The target is outer membrane protein H from Flavobacteriia.

Target sequence: MKKLLFIIAVSVAGLGYAQTPQITDAQLENSRVISEKNDKLNAIVDQKVDQIMTLGNVDAKRRGELLELVHEKETQTLSVKRENLSDIAMQSKINDIRDSFETKLKAFLGEEKYAMVKNAISPK

Starting minibinder: SEEEEEEEEEEIPELLQEIIFLTFQVINNINSGKPDIYLILFVIVTTKQALKLAKKHPKFKKQAENLKILLKALKELFKIEAANQ

Nothing here has been tested in the lab: all structures and effects on binding are a model's predictions.

## Design 1: Val45Ser + Asn66His

What happens when binder Val45, against target Glu72 and Thr75, becomes serine, and binder Asn66, hydrogen-bonded to the backbone of target Gly14, becomes histidine?

Predicted binding is about the same, so the starting design remains the running best. Ser45 only grazes the target, and His66 meets Gly14 without the hydrogen bond, suggesting that neither original interaction is essential.

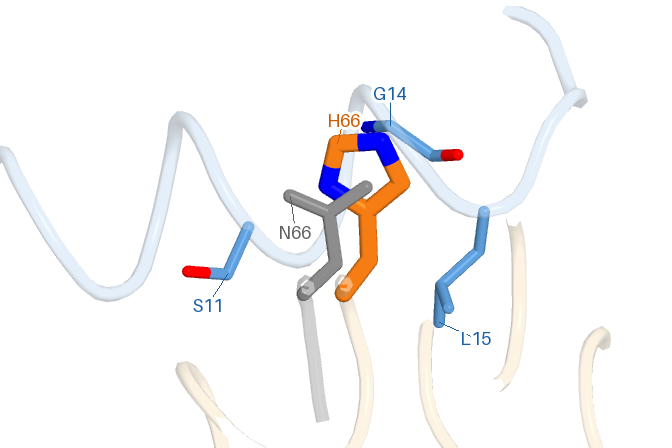
Asn66His near target Ser11, Gly14 and Leu15, with the old side chain gray, the new one orange and target residues blue. These views use one predicted model apiece and draw its polar contacts as dashes; a bond that most other predictions lack is treated as absent in the text.

## Design 2: Asn66Phe + Phe78Ile

What if binder Asn66, on target Gly14, becomes phenylalanine, while binder Phe78, across target Gly64, Leu67 and Glu68, becomes isoleucine?

The pair is predicted to weaken binding greatly. Phe66 touches target Gly14 and Leu15 but makes no hydrogen bond, and Ile78 hardly reaches Gly64. Losing the broad ring at position 78 is a plausible cause, though either substitution could be responsible.

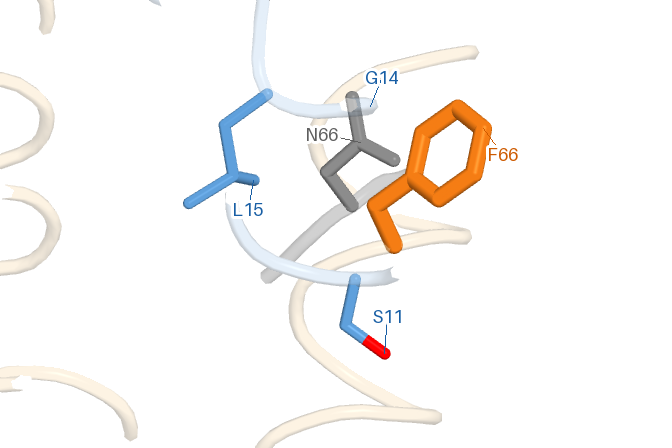
Asn66Phe beside target Ser11, Gly14 and Leu15.

## Design 3: Ala73Lys + Phe78Met

Binder Ala73 rests on target Ile8, and binder Phe78 on target Gly64, Leu67 and Glu68. How do lysine and methionine fare in their places?

They are predicted to weaken binding. Lys73 reaches target Leu4, Ile7 and Ile8, while Met78 retains only Leu67. A charge among hydrophobic side chains may be costly, as may the missing ring.

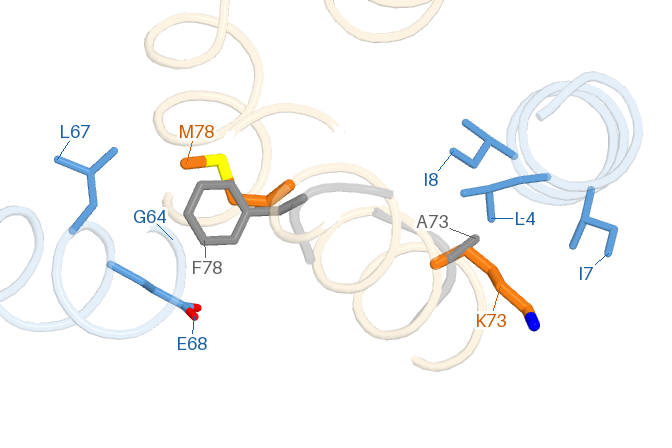
Ala73Lys + Phe78Met with target Leu4, Ile7, Ile8, Gly64, Leu67 and Glu68.

## Design 4: Asn28Asp + Glu76Gln

Does it matter if binder Asn28, which has no stable target contact, becomes aspartate, and binder Glu76, against target Leu4, becomes glutamine?

Predicted binding hardly changes. Asp28 also lacks a partner, and Gln76 still meets Leu4, a contact that probably depends little on charge.

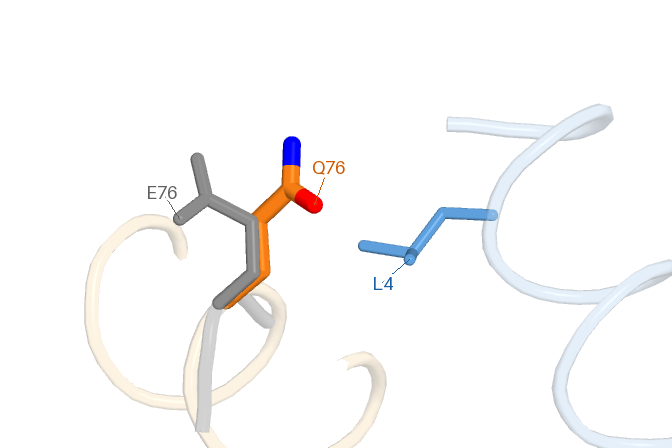
Glu76Gln next to target Leu4.

## Design 5: Ile30Leu + Val45Gln

What follows from leucine at binder Ile30, which touches target Leu5, and glutamine at binder Val45, which touches target Glu72 and Thr75?

Binding is predicted to stay roughly level. Leu30 only brushes Leu5, Gln45 keeps both partners, and some contacts shift elsewhere. Having accepted serine too, position 45 appears tolerant.

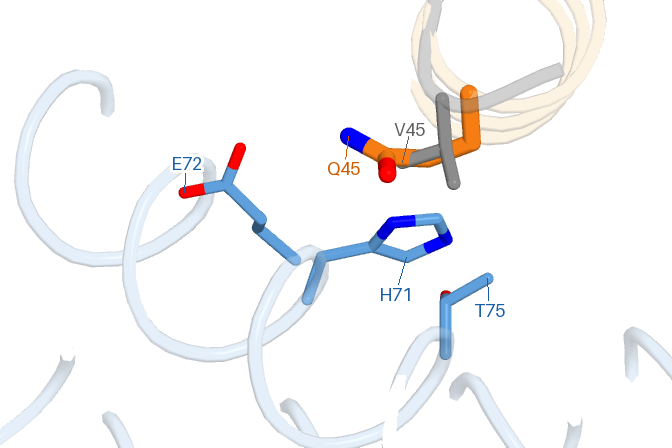
Val45Gln with target His71, Glu72 and Thr75.

## Design 6: Gln17Asn + Leu41Phe

Binder Gln17 grazes target Gln27, and binder Leu41 nestles among target Leu67, Glu68 and His71. What do asparagine and phenylalanine do there?

Together they are predicted to weaken binding sharply, and the binder can no longer be placed reliably on the target. The ring may be too bulky for the leucine's space, but there are no dependable contacts to confirm this.

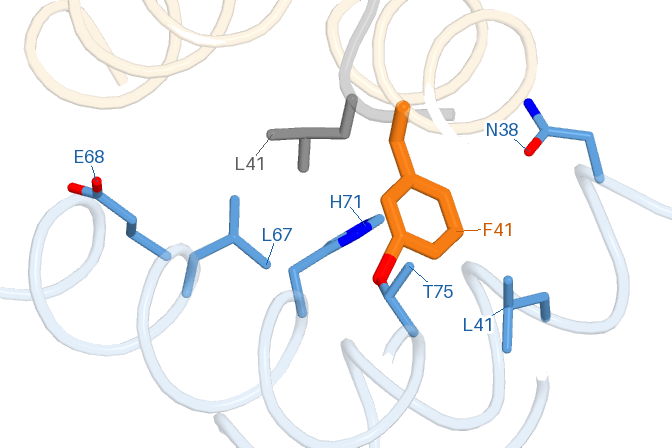
Binder Leu41Phe with target residues including Leu67, Glu68 and His71.

## Design 7: Ile20Thr + Phe42His

What if binder Ile20, on target Val12 and Leu15, becomes threonine, and binder Phe42, on target Ile34 and Asn38, becomes histidine?

The model predicts little change in binding. Thr20 keeps Val12 and trades Leu15 for target Tyr17, while His42 makes only glancing contacts. New packing elsewhere, including binder Leu16 against Tyr17, may offset the losses.

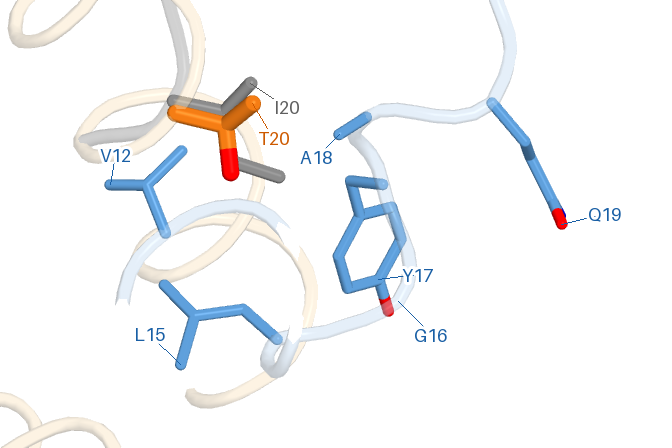
Ile20Thr near target Val12, Leu15 and Tyr17.

## Design 8: Leu41Val + Asn66Asp

How does the binder respond when its Leu41, against target Leu67, Glu68 and His71, becomes valine, and its Asn66, bonded to target Gly14, becomes aspartate?

This is predicted to weaken binding severely, leaving no trustworthy bound arrangement. Valine may be too short to fill the leucine's place, although the new charge at position 66 could also contribute.

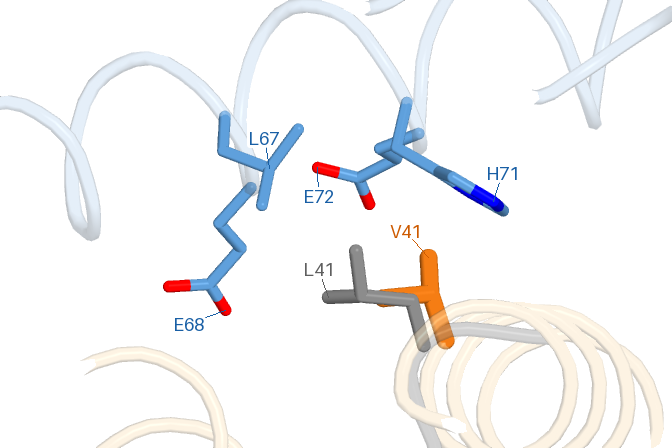
Leu41Val with target Leu67, Glu68, His71 and Glu72.

## Design 9: Leu22Tyr + Leu77Phe

Binder Leu22 skims target Ser31, while binder Leu77 lies among target Met1, Leu4, Leu5 and Ile8. What comes of tyrosine and phenylalanine here?

The two rings are predicted to weaken binding. Tyr22 only skims target Ser31 and Ile34, and Phe77 loses Leu5 and Ile8. A flat ring may fit this hydrophobic helix less well than leucine, though its effect is not isolated.

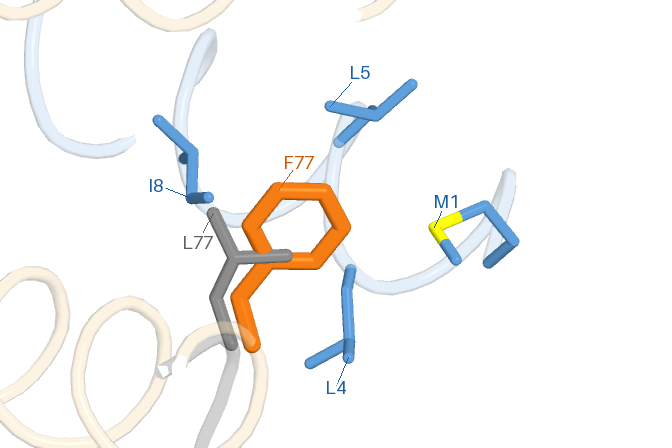
Leu77Phe with target Met1, Leu4, Leu5 and Ile8.

## Design 10: Phe42Val

What happens when binder Phe42, against target Ile34 and Asn38, becomes valine with no other change?

The substitution is predicted to strengthen binding, and this design becomes the running best. Val42 makes only light contact with target Asn38 and His71, so the contacts do not explain the gain. Perhaps a smaller hydrophobic side chain lets its neighbors settle more comfortably.

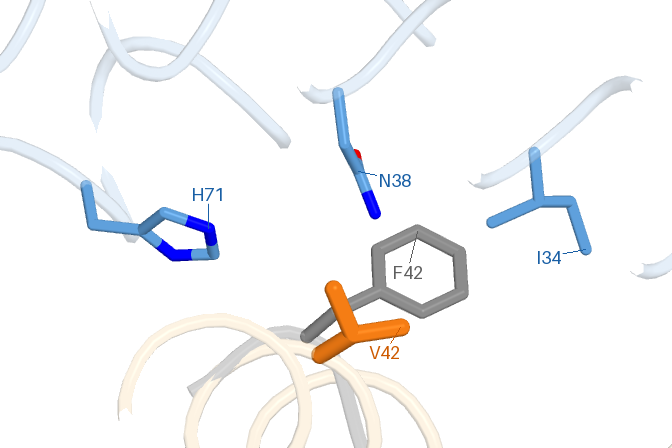
Phe42Val near target Ile34, Asn38 and His71.

## Design 11: Gln49Glu + Phe78Tyr

With Val42 in place, binder Gln49 has no lasting target contact, and binder Phe78 touches target Gly64 and Leu67. What do glutamate and tyrosine change?

They are predicted to strengthen binding, and both join the running best. Tyr78 keeps a ring against Gly64 and adds a hydrogen bond to its backbone, while Glu49 remains unpartnered. The bond is the likelier explanation, but a longer-range effect of the charge is possible.

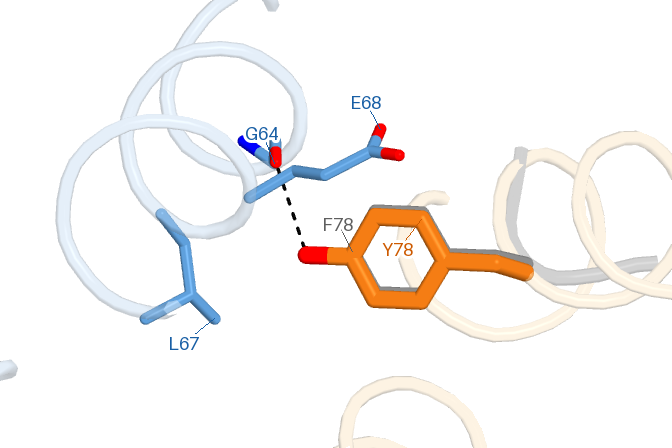
Phe78Tyr beside target Gly64, Leu67 and Glu68.

## Design 12: Glu18His + Leu22Asn

Binder Glu18 and Leu22 just reach target Ile34 and Ser31, respectively. What is the effect of histidine and asparagine in their places?

This pair is predicted to strengthen binding and is carried forward in the running best. His18 holds no stable contact and Asn22 still only grazes Ser31, so the contacts offer no clear reason.

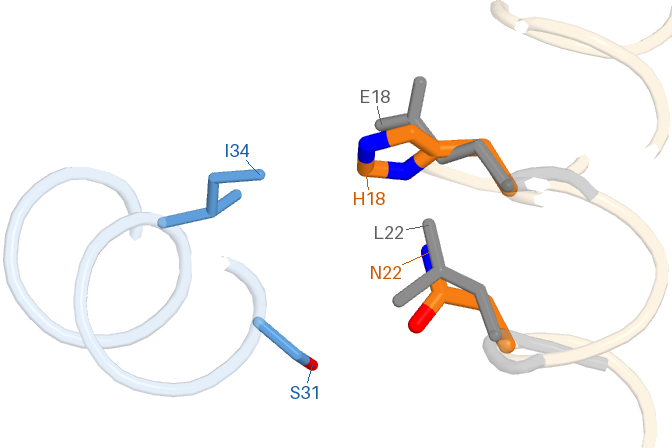
Glu18His + Leu22Asn with target Ser31 and Ile34.

## Design 13: Leu41Lys + Asn66Glu

What if lysine replaces binder Leu41, among target Leu67, Glu68 and His71, and glutamate replaces binder Asn66, bonded to target Gly14?

The combination is predicted to weaken binding greatly, and the binder's position becomes uncertain. Burying a charge where leucine sat is probably costly, though the glutamate may share responsibility.

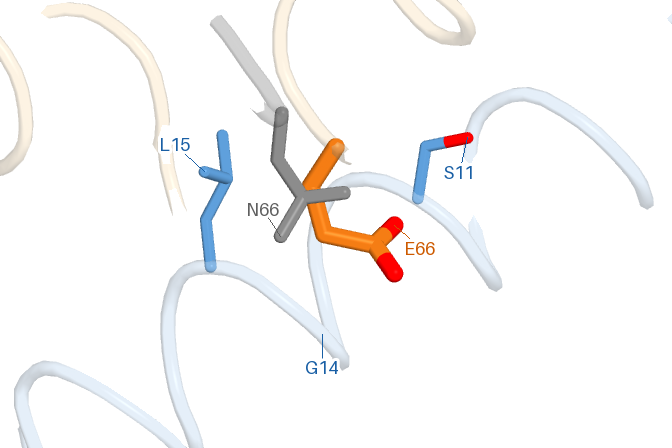
Asn66Glu with target Ser11, Gly14 and Leu15.

## Design 14: Leu16Arg + Leu41Met

Binder Leu16 touches target Leu15, and binder Leu41 touches target Leu67, Glu68 and His71. How do arginine and methionine compare?

They are predicted to weaken binding by a wide margin. Arg16 keeps Leu15, but the binder shifts: Met41 now meets target His71, Glu72 and Thr75, and binder Tyr38 loses its hydrogen bond to target Asp46. Leucine's shape at position 41 may hold this helix in register, although the arginine could also disturb it.

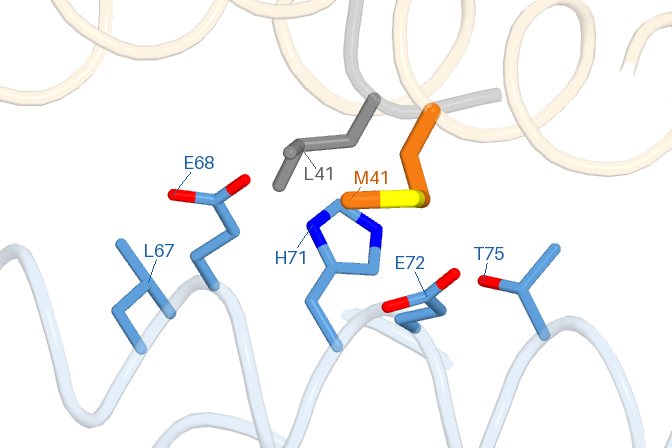
Leu41Met with target Leu67, Glu68, His71, Glu72 and Thr75.

## Design 15: Ala73Ile

What does isoleucine alone do in place of binder Ala73, which rests on target Ile8?

It is predicted to weaken binding, even though Ile73 adds contacts with target Leu4 and Ile7. Lysine reaches the same residues in design 3, so size, rather than charge alone, may be the difficulty where these helices approach closely.

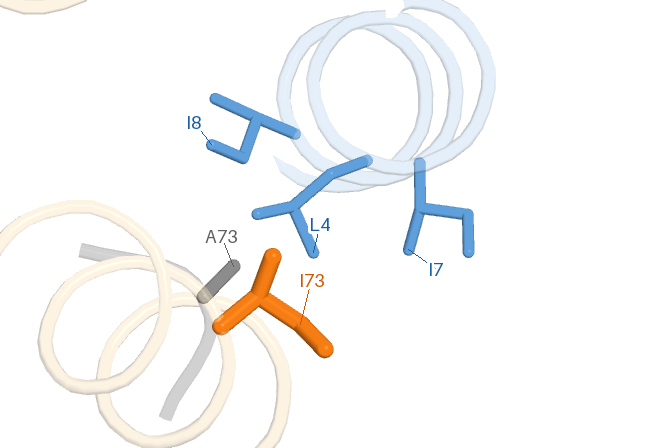
Ala73Ile beside target Leu4, Ile7 and Ile8.

## Design 16: Tyr38Ser + Gln63Ile

Binder Tyr38 lies against target Asn42 and Leu67 and hydrogen-bonds to target Asp46, while binder Gln63 touches target Leu15. What happens with serine and isoleucine instead?

Binding is predicted to weaken drastically, and no reliable placement emerges. Serine lacks tyrosine's ring and the reach of its hydroxyl, which may remove an anchor, though this pair alone cannot assign the cause.

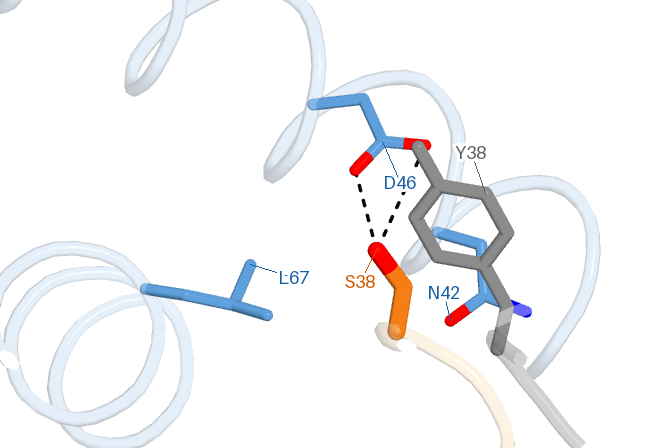
Tyr38Ser with target Asn42, Asp46 and Leu67.

## Design 17: Gln63Val

What if only binder Gln63, against target Leu15, changes to valine?

Predicted binding is essentially unchanged, and the running best stands. Val63 scarcely reaches Leu15, while binder Asn66 picks up that contact and a hydrogen bond to the backbone of target Ser11. Tolerance of a branched side chain here points to Tyr38Ser as the likelier problem in design 16.

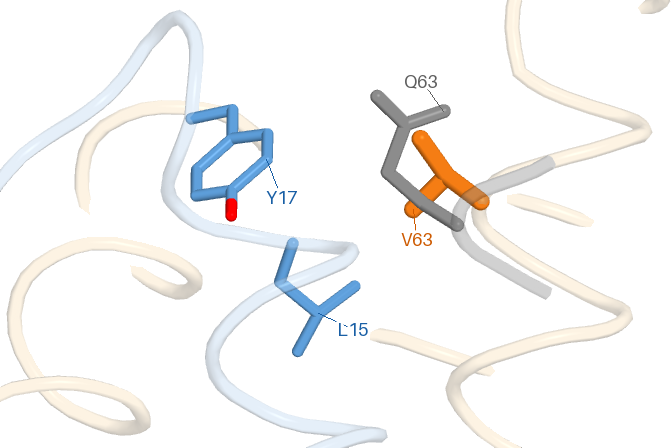
Gln63Val near target Leu15 and Tyr17.

## What does this target want from a binder?

The overall best is design 12, carrying Glu18His + Leu22Asn + Phe42Val + Gln49Glu + Phe78Tyr. It has a confidently modelled interface and is predicted to bind far more strongly than the start.

Final sequence: SEEEEEEEEEEIPELLQHIIFNTFQVINNINSGKPDIYLILVVIVTTKEALKLAKKHPKFKKQAENLKILLKALKELYKIEAANQ

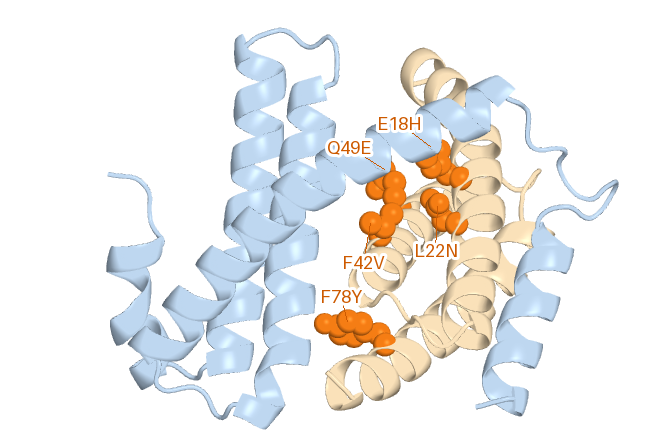
The whole final complex, with the target pale blue, the binder pale orange and side chains that differ from the start as orange spheres.

The predictions favor a hydrophobic face, including binder Ile20, Ile27, Leu70, Ala73 and Leu77, against the target's N-terminal stretch from Met1 to Leu15. Position 73 does best small, and position 77 probably prefers leucine to a ring.

Against the other target helices, they favor binder Tyr38 reaching target Asp46, binder Leu41 among target Leu67, Glu68 and His71, and binder Tyr78 bonding to the backbone of target Gly64. Valine is preferred to phenylalanine at binder position 42, the only gain traced to a single substitution. Binder His18 and Asn22 are favored as a pair at the rim, while positions 45, 63 and 76 appear permissive.

The predictions argue against enlarging binder Ala73, removing the ring at position 38 or 78, and above all replacing binder Leu41. Every design that changes this leucine is predicted to bind far more weakly, though each also carries a second substitution.